A nanobody against a hypothetical protein from Burkholderiaceae

A tyrosine in a β-strand, offering both an aromatic face and a polar hydroxyl, was the most distinctive residue of the site examined here. The target was a hypothetical protein from Burkholderiaceae, or possibly one domain of it, and the binder was a 126-residue nanobody. Every structure and binding outcome was computed, and nothing was measured.

Target sequence: MVSTVEREIPVKAYVVNQGGQLVATLENGVEIREDDPRVLADRLFEAGVRKEEVAMPDWRAGDVSPHAGVKIKLYARLAQLREL

Starting nanobody: QVQLQESGGGLVQAGGSLTLSCAVSGLPISNALLGWFRQAPGKEREFVAAINEPFRRIYYTDSVKGRFTISRDNAKNTVFLQMNSLKPEDTAVYYCAADRNISVYGTDLPELYAYWGQGTQVTVSS

Computed backbone of the complex, before any changes:
């Protein structure tokens, strides 16, 4: 039997930059690919993923890390969707 | 090219401790699933522990929970297995494994992992 140890708020989506496109990976390994961070946020929200459950590499990951402006747009849209 | 190299195996008395290391090249462990498996003579390879860094999940097989700790150092791109309170039944070749697919399910299945090290022998004497 395998035991899982989760810490703090669990991550449910991990978002990277891949060749100028955003790629979100969900817990089951399914990928969502979008150019527009707001569209990606909409799709993540529809999949049940909330702002606090999204993680991204920091700037030290280089090209894999989404640009700061893109990160801001993604998180802002997720915050907006929570209020609707 | 992804390469995994285990180290830290050896002979230890029951009740003792060892730390295994797995140096990974060609795959950032911060974006990967990393696991430890072991194989005793005449037995099938069995799951020991895994870490899914992106999703912040750690997994253990029940027989090692509380005794073994998986950890990593992202700056060194290295995964560790701290083994405490070792028992003769822990004797095995220990393999490090990795995969780019970061699904949180099925982490105990060897077929999930695309990349494997050559293994390091751990022998626990009574």
């Amino acid at each position: 039997m395998v035991s899982t140890v989760e810490r703090e708020i669990p991550v449910k989506a991990y978002v990277v930059n891949q060749g100028g496109q955003l790629v979100a990976t969900l817990e089951n390994g399914v990928e969502i690919r979008e150019d527009d961070p707001r569209v990606l946020a909409d799709r993540l929200f529809e999949a049940g993923v909330r702002k606090e459950e999204v993680a991204m590499p920091d700037w030290r990951a280089g090209d894999v890390s989404p640009h700061a402006g893109v990160k801001i747009k993604l998180y802002a849209r997720l915050a907006q969707l929570r209020e609707l | 090219q992804v390469q995994l190299q285990e180290s830290g195996g050896g002979l230890v008395q029951a009740g003792g401790s060892l730390t295994l290391s797995c140096a990974v090249s060609g795959l950032p462990i911060s974006n990967a699933l990393l696991g430890w498996f072991r194989q005793a003579p005449g037995k099938e390879r069995e799951f020991v522990a895994a870490i899914n860094e992106p999703f912040r999940r750690i997994y253990y097989t029940d027989s090692v929970k509380g005794r073994f700790t998986i950890s990593r150092d992202n700056a060194k791109n290295t995964v560790f297995l701290q083994m405490n309170s070792l028992k003769p039944e822990d004797t095995a070749v220990y393999y490090c494994a990795a995969d780019r697919n970061i699904s949180v399910y099925g982490t105990d299945l060897p077929e999930l992992y695309a990349y494997w090290g050559q293994g390091t022998q751990v022998t626990v004497s009574s």

Residues were numbered sequentially along each chain, without an antibody numbering scheme. Each candidate was made from, and compared with, the best design so far, called the template. The starting nanobody could not be placed on the target with confidence.

1. The change Phe55→Met replaced an aromatic ring in CDR2 that had no reliable contacts as yet. The predicted bond with the target was weaker than in the template, which was kept. The candidate also lacked a dependable pose, so contacts offered no explanation.

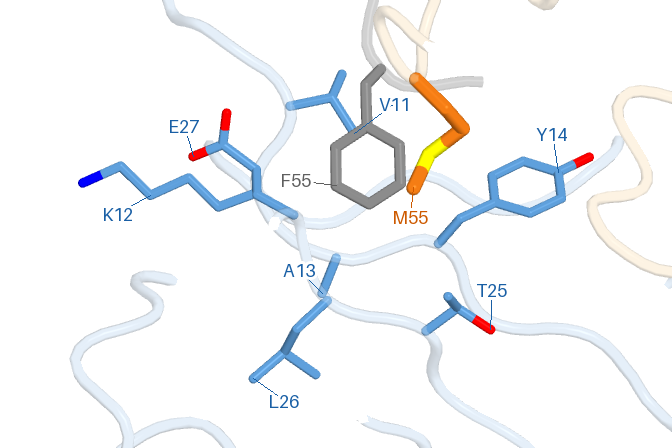
Phe55→Met with target Val11 to Tyr14 and Thr25 to Glu27; in the close-ups, the old side chain is gray, the new one orange and target residues blue. Here and below, any dashes link polar atoms that lie close in one sampled model; the text follows the consensus of the predictions, so the two can differ.

2. Asn31→Leu altered a polar CDR1 residue, likewise without established contacts. This form was predicted to grip the target more tightly and became the template. A credible pose emerged, with leucine against target Tyr14 and Val64, suggesting that this patch favored a nonpolar side chain.

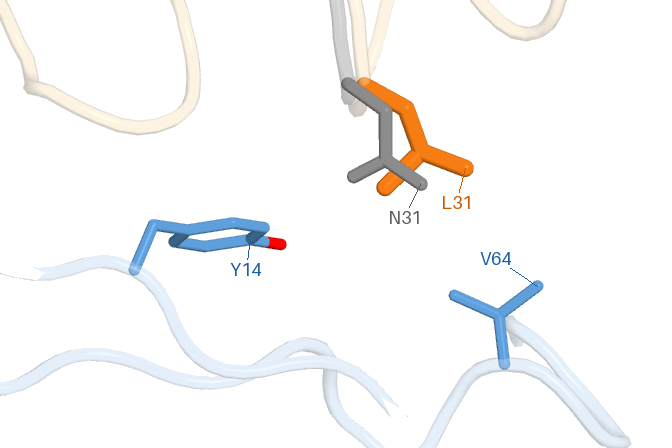
Asn31→Leu with target Tyr14 and Val64.

3. Pro54→Phe + Phe55→Trp + Arg56→Lys recast part of CDR2. On the target, Pro54 had touched Tyr14, Arg56 had touched Val11, and Phe55 had lain across Val11 to Tyr14 and Thr25 to Glu27. The modelled interface became much weaker, and the template stayed. The pose was no longer reliable; the larger rings may have crowded the site, although no change was isolated.

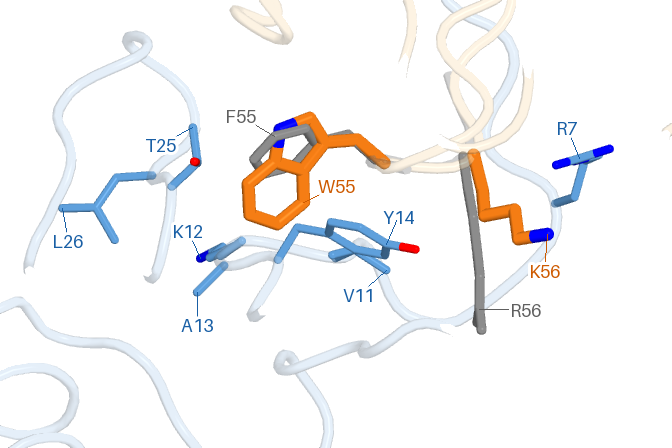
Phe55→Trp + Arg56→Lys, laid onto the template's pose, with target Arg7, Val11 to Tyr14, Thr25 and Leu26.

4. Ser30→Pro replaced a CDR1 residue that only grazed target Tyr14. Neither candidate nor template was clearly the better predicted binder, so the template remained. The backbone at Pro30 formed a hydrogen bond to Tyr14 while binder Leu31 lost its packing on that residue, and the two effects may have cancelled.

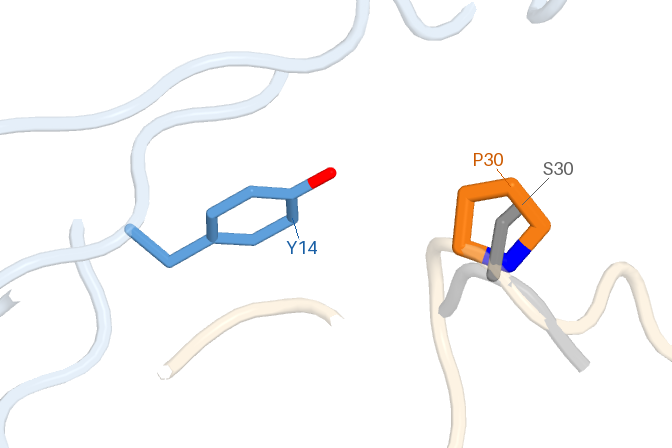
Ser30→Pro with target Tyr14.

5. Phe55→Tyr + Ile102→Pro altered the broadly engaged CDR2 ring and a CDR3 residue resting on target Tyr14 and Thr25. The complex was predicted to bind far less tightly, and the candidate was dropped. Its placement became uncertain. Either the added hydroxyl or proline's backbone constraint could have disturbed the nonpolar contacts.

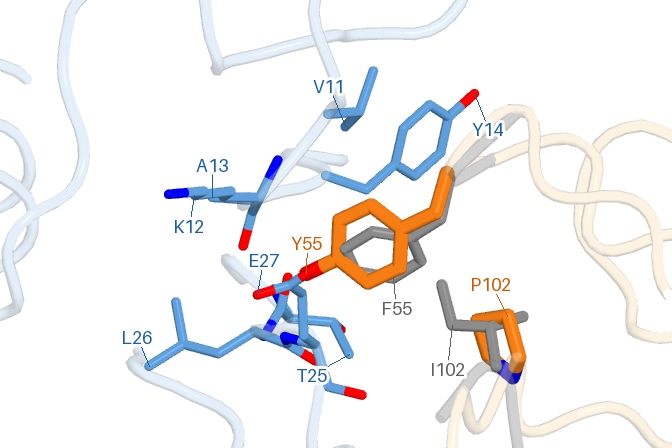
Phe55→Tyr + Ile102→Pro, laid onto the template's pose, with target Val11 to Tyr14 and Thr25 to Glu27.

6. Leu31→Asp put a carboxylate where leucine had met target Tyr14 and Val64. With this change, predicted affinity fell steeply, and leucine was retained. As with the original asparagine, no trustworthy pose was found, probably because a polar group gives up water at a cost that this hydrophobic patch cannot repay.

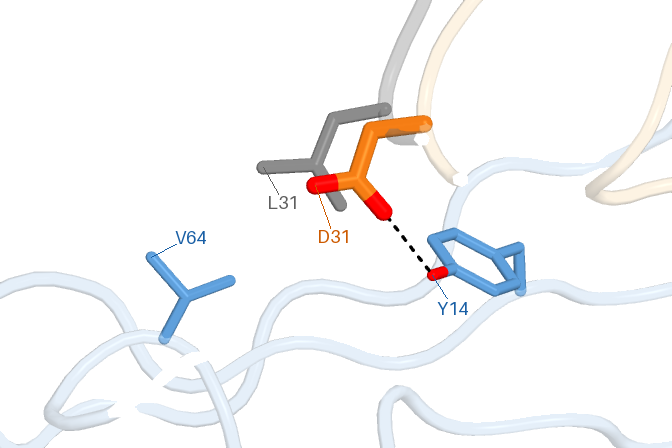
Leu31→Asp with target Tyr14 and Val64.

7. Phe55→Tyr + Ile58→Val changed the ring spanning both target segments and a CDR2 residue that had shared a backbone hydrogen bond with target Val5. The computed bond with the target was much weaker than in the template, which stood. The pose was lost. Valine preserves the backbone groups, making tyrosine the likelier cause, though this pair could not establish that.

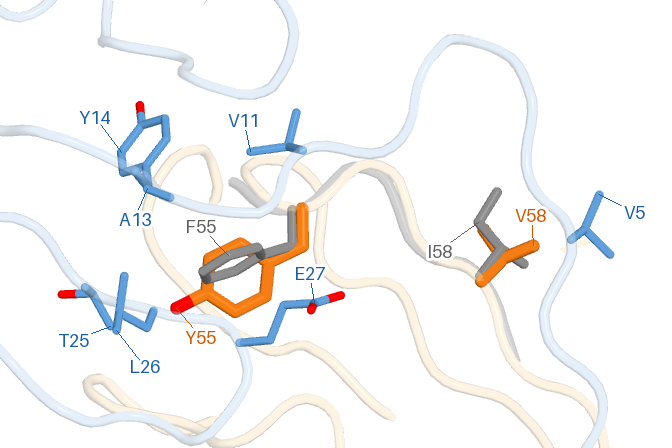
Phe55→Tyr + Ile58→Val, laid onto the template's pose, with target Val5, Val11, Ala13, Tyr14 and Thr25 to Glu27.

8. Ser103→Gly removed a CDR3 side chain that had hydrogen-bonded to the backbone of target Glu27 and leaned on target Asn28. This form gripped the target more tightly in the prediction and was carried forward. Glycine only brushed target Leu26 to Gly29. Binder Asn101 gained a hydrogen bond to the target's Gly29 backbone, while binder Arg57 lost one to its Val11 backbone. Glycine's small size and flexibility perhaps let CDR3 settle better against the target's loop.

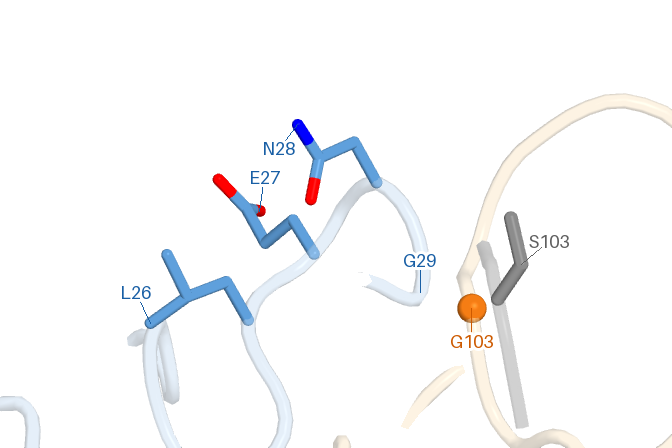
Ser103→Gly with target Leu26, Glu27, Asn28 and Gly29.

9. Leu34→Met + Asn101→Lys + Val104→Leu came next. Leu34, in CDR1, had no steady contact; in CDR3, Asn101 had bonded to target Gly29, and Val104 had held target Glu27 through packing and a backbone hydrogen bond. The predicted interface became stronger, and all three changes entered the template. Leu104 kept valine's contacts, whereas Met34 and Lys101 made no lasting ones. Binder Arg57 regained its bond to target Val11, and binder Tyr105 lost its packing on Glu27. No single change could be credited, but the Gly29 bond appeared dispensable.

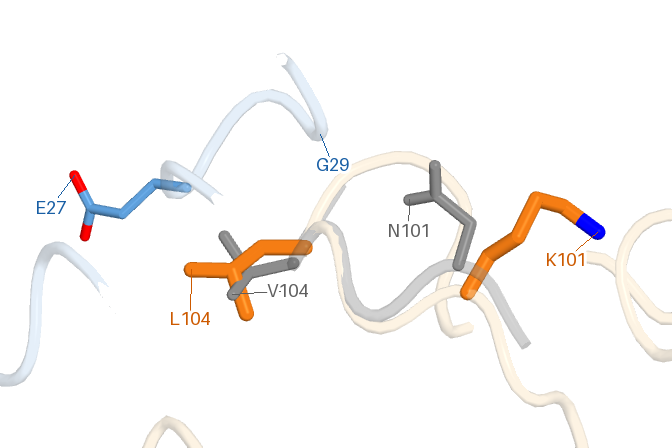
Val104→Leu + Asn101→Lys with target Glu27 and Gly29.

10. Pro28→Thr + Leu112→Arg changed residues in CDR1 and CDR3 that had no persistent contact with the target. Of the two designs, the better predicted binder was the candidate, which became the template. Neither new residue engaged the target steadily, and binder Arg57 again lost its bond to target Val11, so the contacts did not account for the gain.

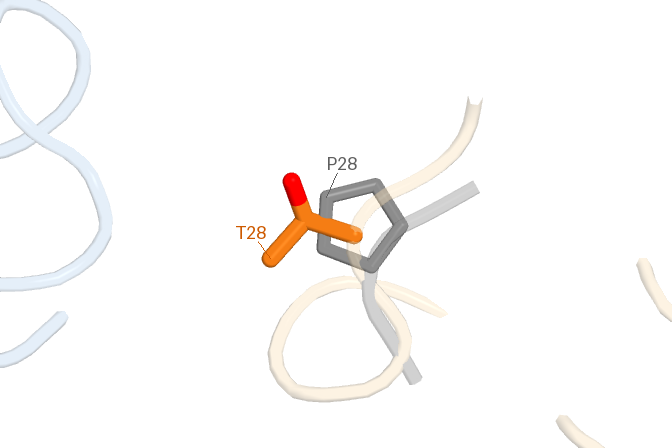
Pro28→Thr, with no target residue close enough to be drawn.

11. Phe55→Tyr, on its own, added a hydroxyl to the ring covering target Val11 to Tyr14 and Thr25 to Glu27. The modelled complex bound far less tightly, and phenylalanine was kept. No convincing pose survived. This change was thus sufficient for a large loss, presumably because the longer, more polar side chain could not sit as phenylalanine did.

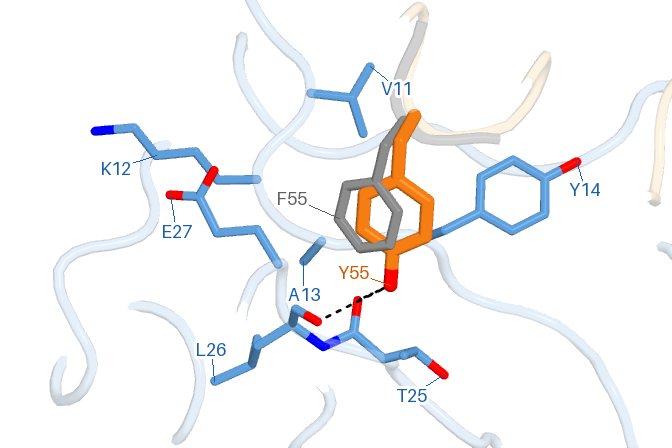
Phe55→Tyr with target Val11 to Tyr14 and Thr25 to Glu27.

12. Arg56→Lys + Leu104→Ile made conservative substitutions where the binder met target Val11 and Glu27, respectively. Predicted affinity held about steady, and the template was unchanged. The pose shifted, yet both residues kept their contacts, including the backbone hydrogen bond at 104. Similar side chains seemed acceptable here, which suggested that the changes at 54 or 55 lay behind the loss in candidate 3.

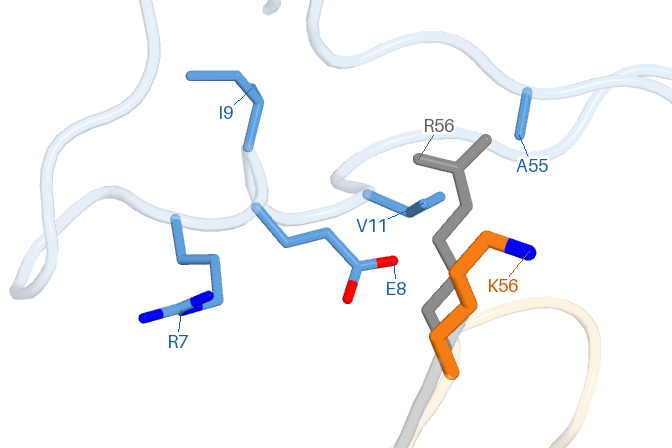
Arg56→Lys with target Arg7, Glu8, Ile9, Val11 and Ala55.

13. Phe55→Tyr + Tyr59→Met + Tyr105→Pro altered the central ring, a CDR2 residue without steady contacts, and a CDR3 residue lying on target Asn28. The predicted bond with the target was far weaker, so the template stayed. Pro105 still met Asn28, and Met59 remained disengaged. Tyr55 hydrogen-bonded to the backbone of target Thr25 and Leu26 but no longer packed on Ala13, Tyr14 or Thr25. Polar bonds apparently did not replace that packing, although the other changes may have contributed.

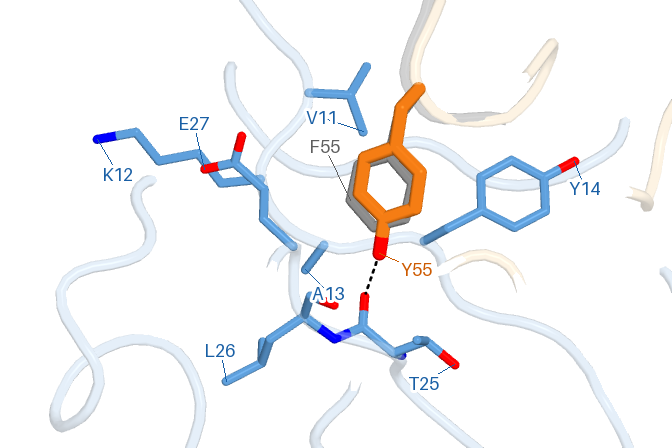
Phe55→Tyr with target Val11 to Tyr14 and Thr25 to Glu27.

14. Leu109→Arg introduced a charge at a CDR3 position with no sustained target contact. This form was expected to grip about as tightly as the template and was not adopted. Arginine also stayed clear of the target, which probably explained the indifference.

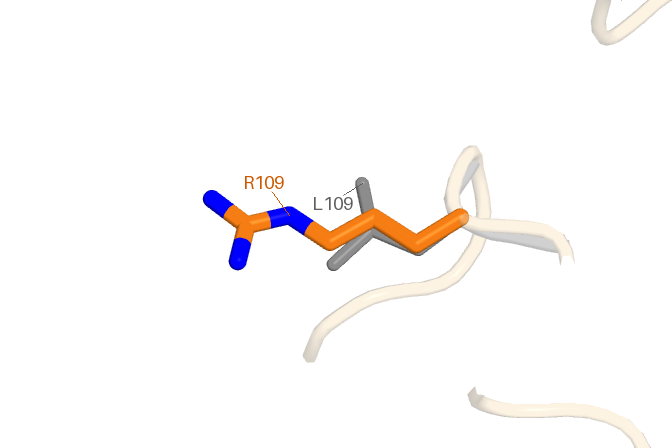
Leu109→Arg, with no target residue close enough to be drawn.

15. Ile102→Thr placed a smaller, polar residue where isoleucine had pressed against target Tyr14 and Thr25. The computed interface became much weaker, and isoleucine was retained. Threonine lost Tyr14 and only skimmed Thr25. Since both side chains are β-branched, the loss most likely reflected the missing hydrophobic bulk.

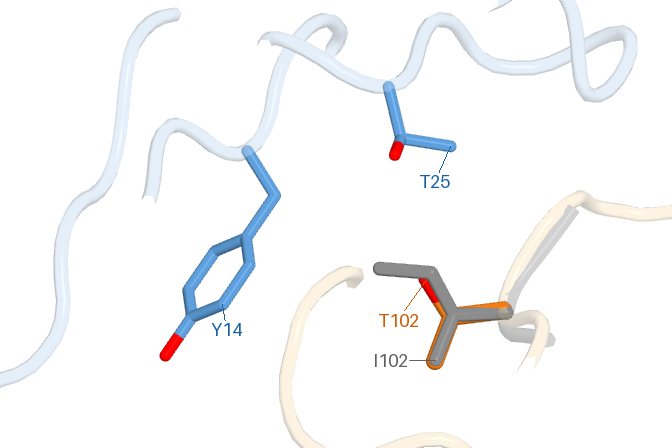
Ile102→Thr with target Tyr14 and Thr25.

16. Pro54→Lys + Tyr59→Phe changed the CDR2 proline adjoining target Tyr14 and a residue with no stable contact. The template was by far the better predicted binder and was kept. The candidate could not be placed reliably. Losing proline's compact ring and loop constraint was a plausible cause, consistent with candidate 3, but position 54 was never changed alone.

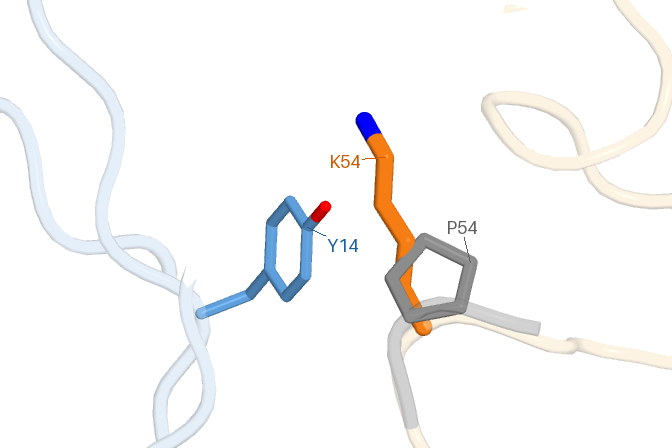
Pro54→Lys with target Tyr14.

17. Ile51→Arg + Tyr105→Glu put charges at a CDR2 position without steady contacts and at the CDR3 position resting on target Asn28. The complex was predicted to bind about as tightly as the template, which remained. Arg51 formed a salt bridge with target Glu6, while Glu105 made only glancing contact with target Glu27 and Asn28. The new ion pair may have offset the lost packing.

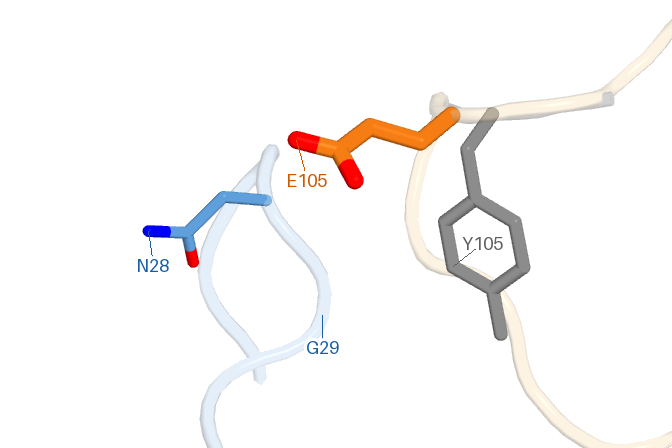
Tyr105→Glu with target Asn28 and Gly29.

The best design overall was candidate 10, carrying Pro28→Thr + Asn31→Leu + Leu34→Met + Asn101→Lys + Ser103→Gly + Val104→Leu + Leu112→Arg. It was predicted to bind far better than the starting nanobody, although its interface was modelled with only moderate confidence.

Final nanobody: QVQLQESGGGLVQAGGSLTLSCAVSGLTISLALMGWFRQAPGKEREFVAAINEPFRRIYYTDSVKGRFTISRDNAKNTVFLQMNSLKPEDTAVYYCAADRKIGLYGTDLPERYAYWGQGTQVTVSS

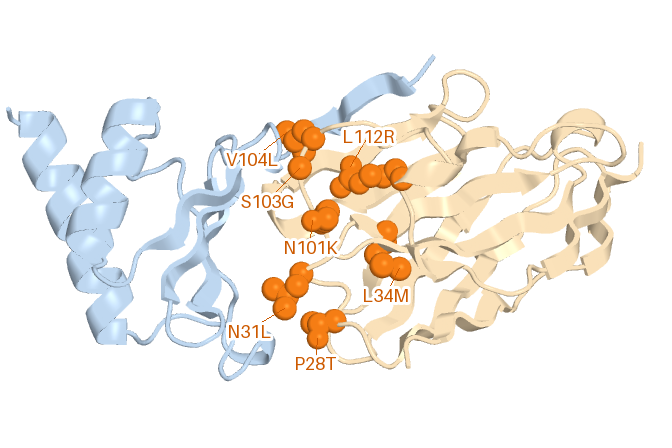
The final complex, with the target pale blue, the binder pale orange and side chains that differ from the start as orange spheres.

The predictions favored a nonpolar cluster around target Tyr14, built from binder Leu31, Pro54, Phe55 and Ile102. Position 31 called for a hydrophobic side chain, with leucine also reaching target Pro57 and Val64. Position 55 favored phenylalanine spanning target Val11 to Tyr14 and Thr25 to Glu27, and position 102 favored aliphatic bulk against Tyr14 and Thr25. The case for proline at 54 rested only on combined changes.

Around this cluster, the models favored glycine at binder position 103 and accepted valine, leucine or isoleucine at 104, whose backbone bonded to target Glu27. Binder Arg57 formed a salt bridge with that glutamate, while binder Arg56 and Tyr105, resting on target Val11 and Asn28 respectively, appeared more replaceable. The clearest things to avoid were polar or charged residues in the cluster, notably aspartate at 31, threonine at 102 and tyrosine at 55, even when that tyrosine found hydrogen-bond partners.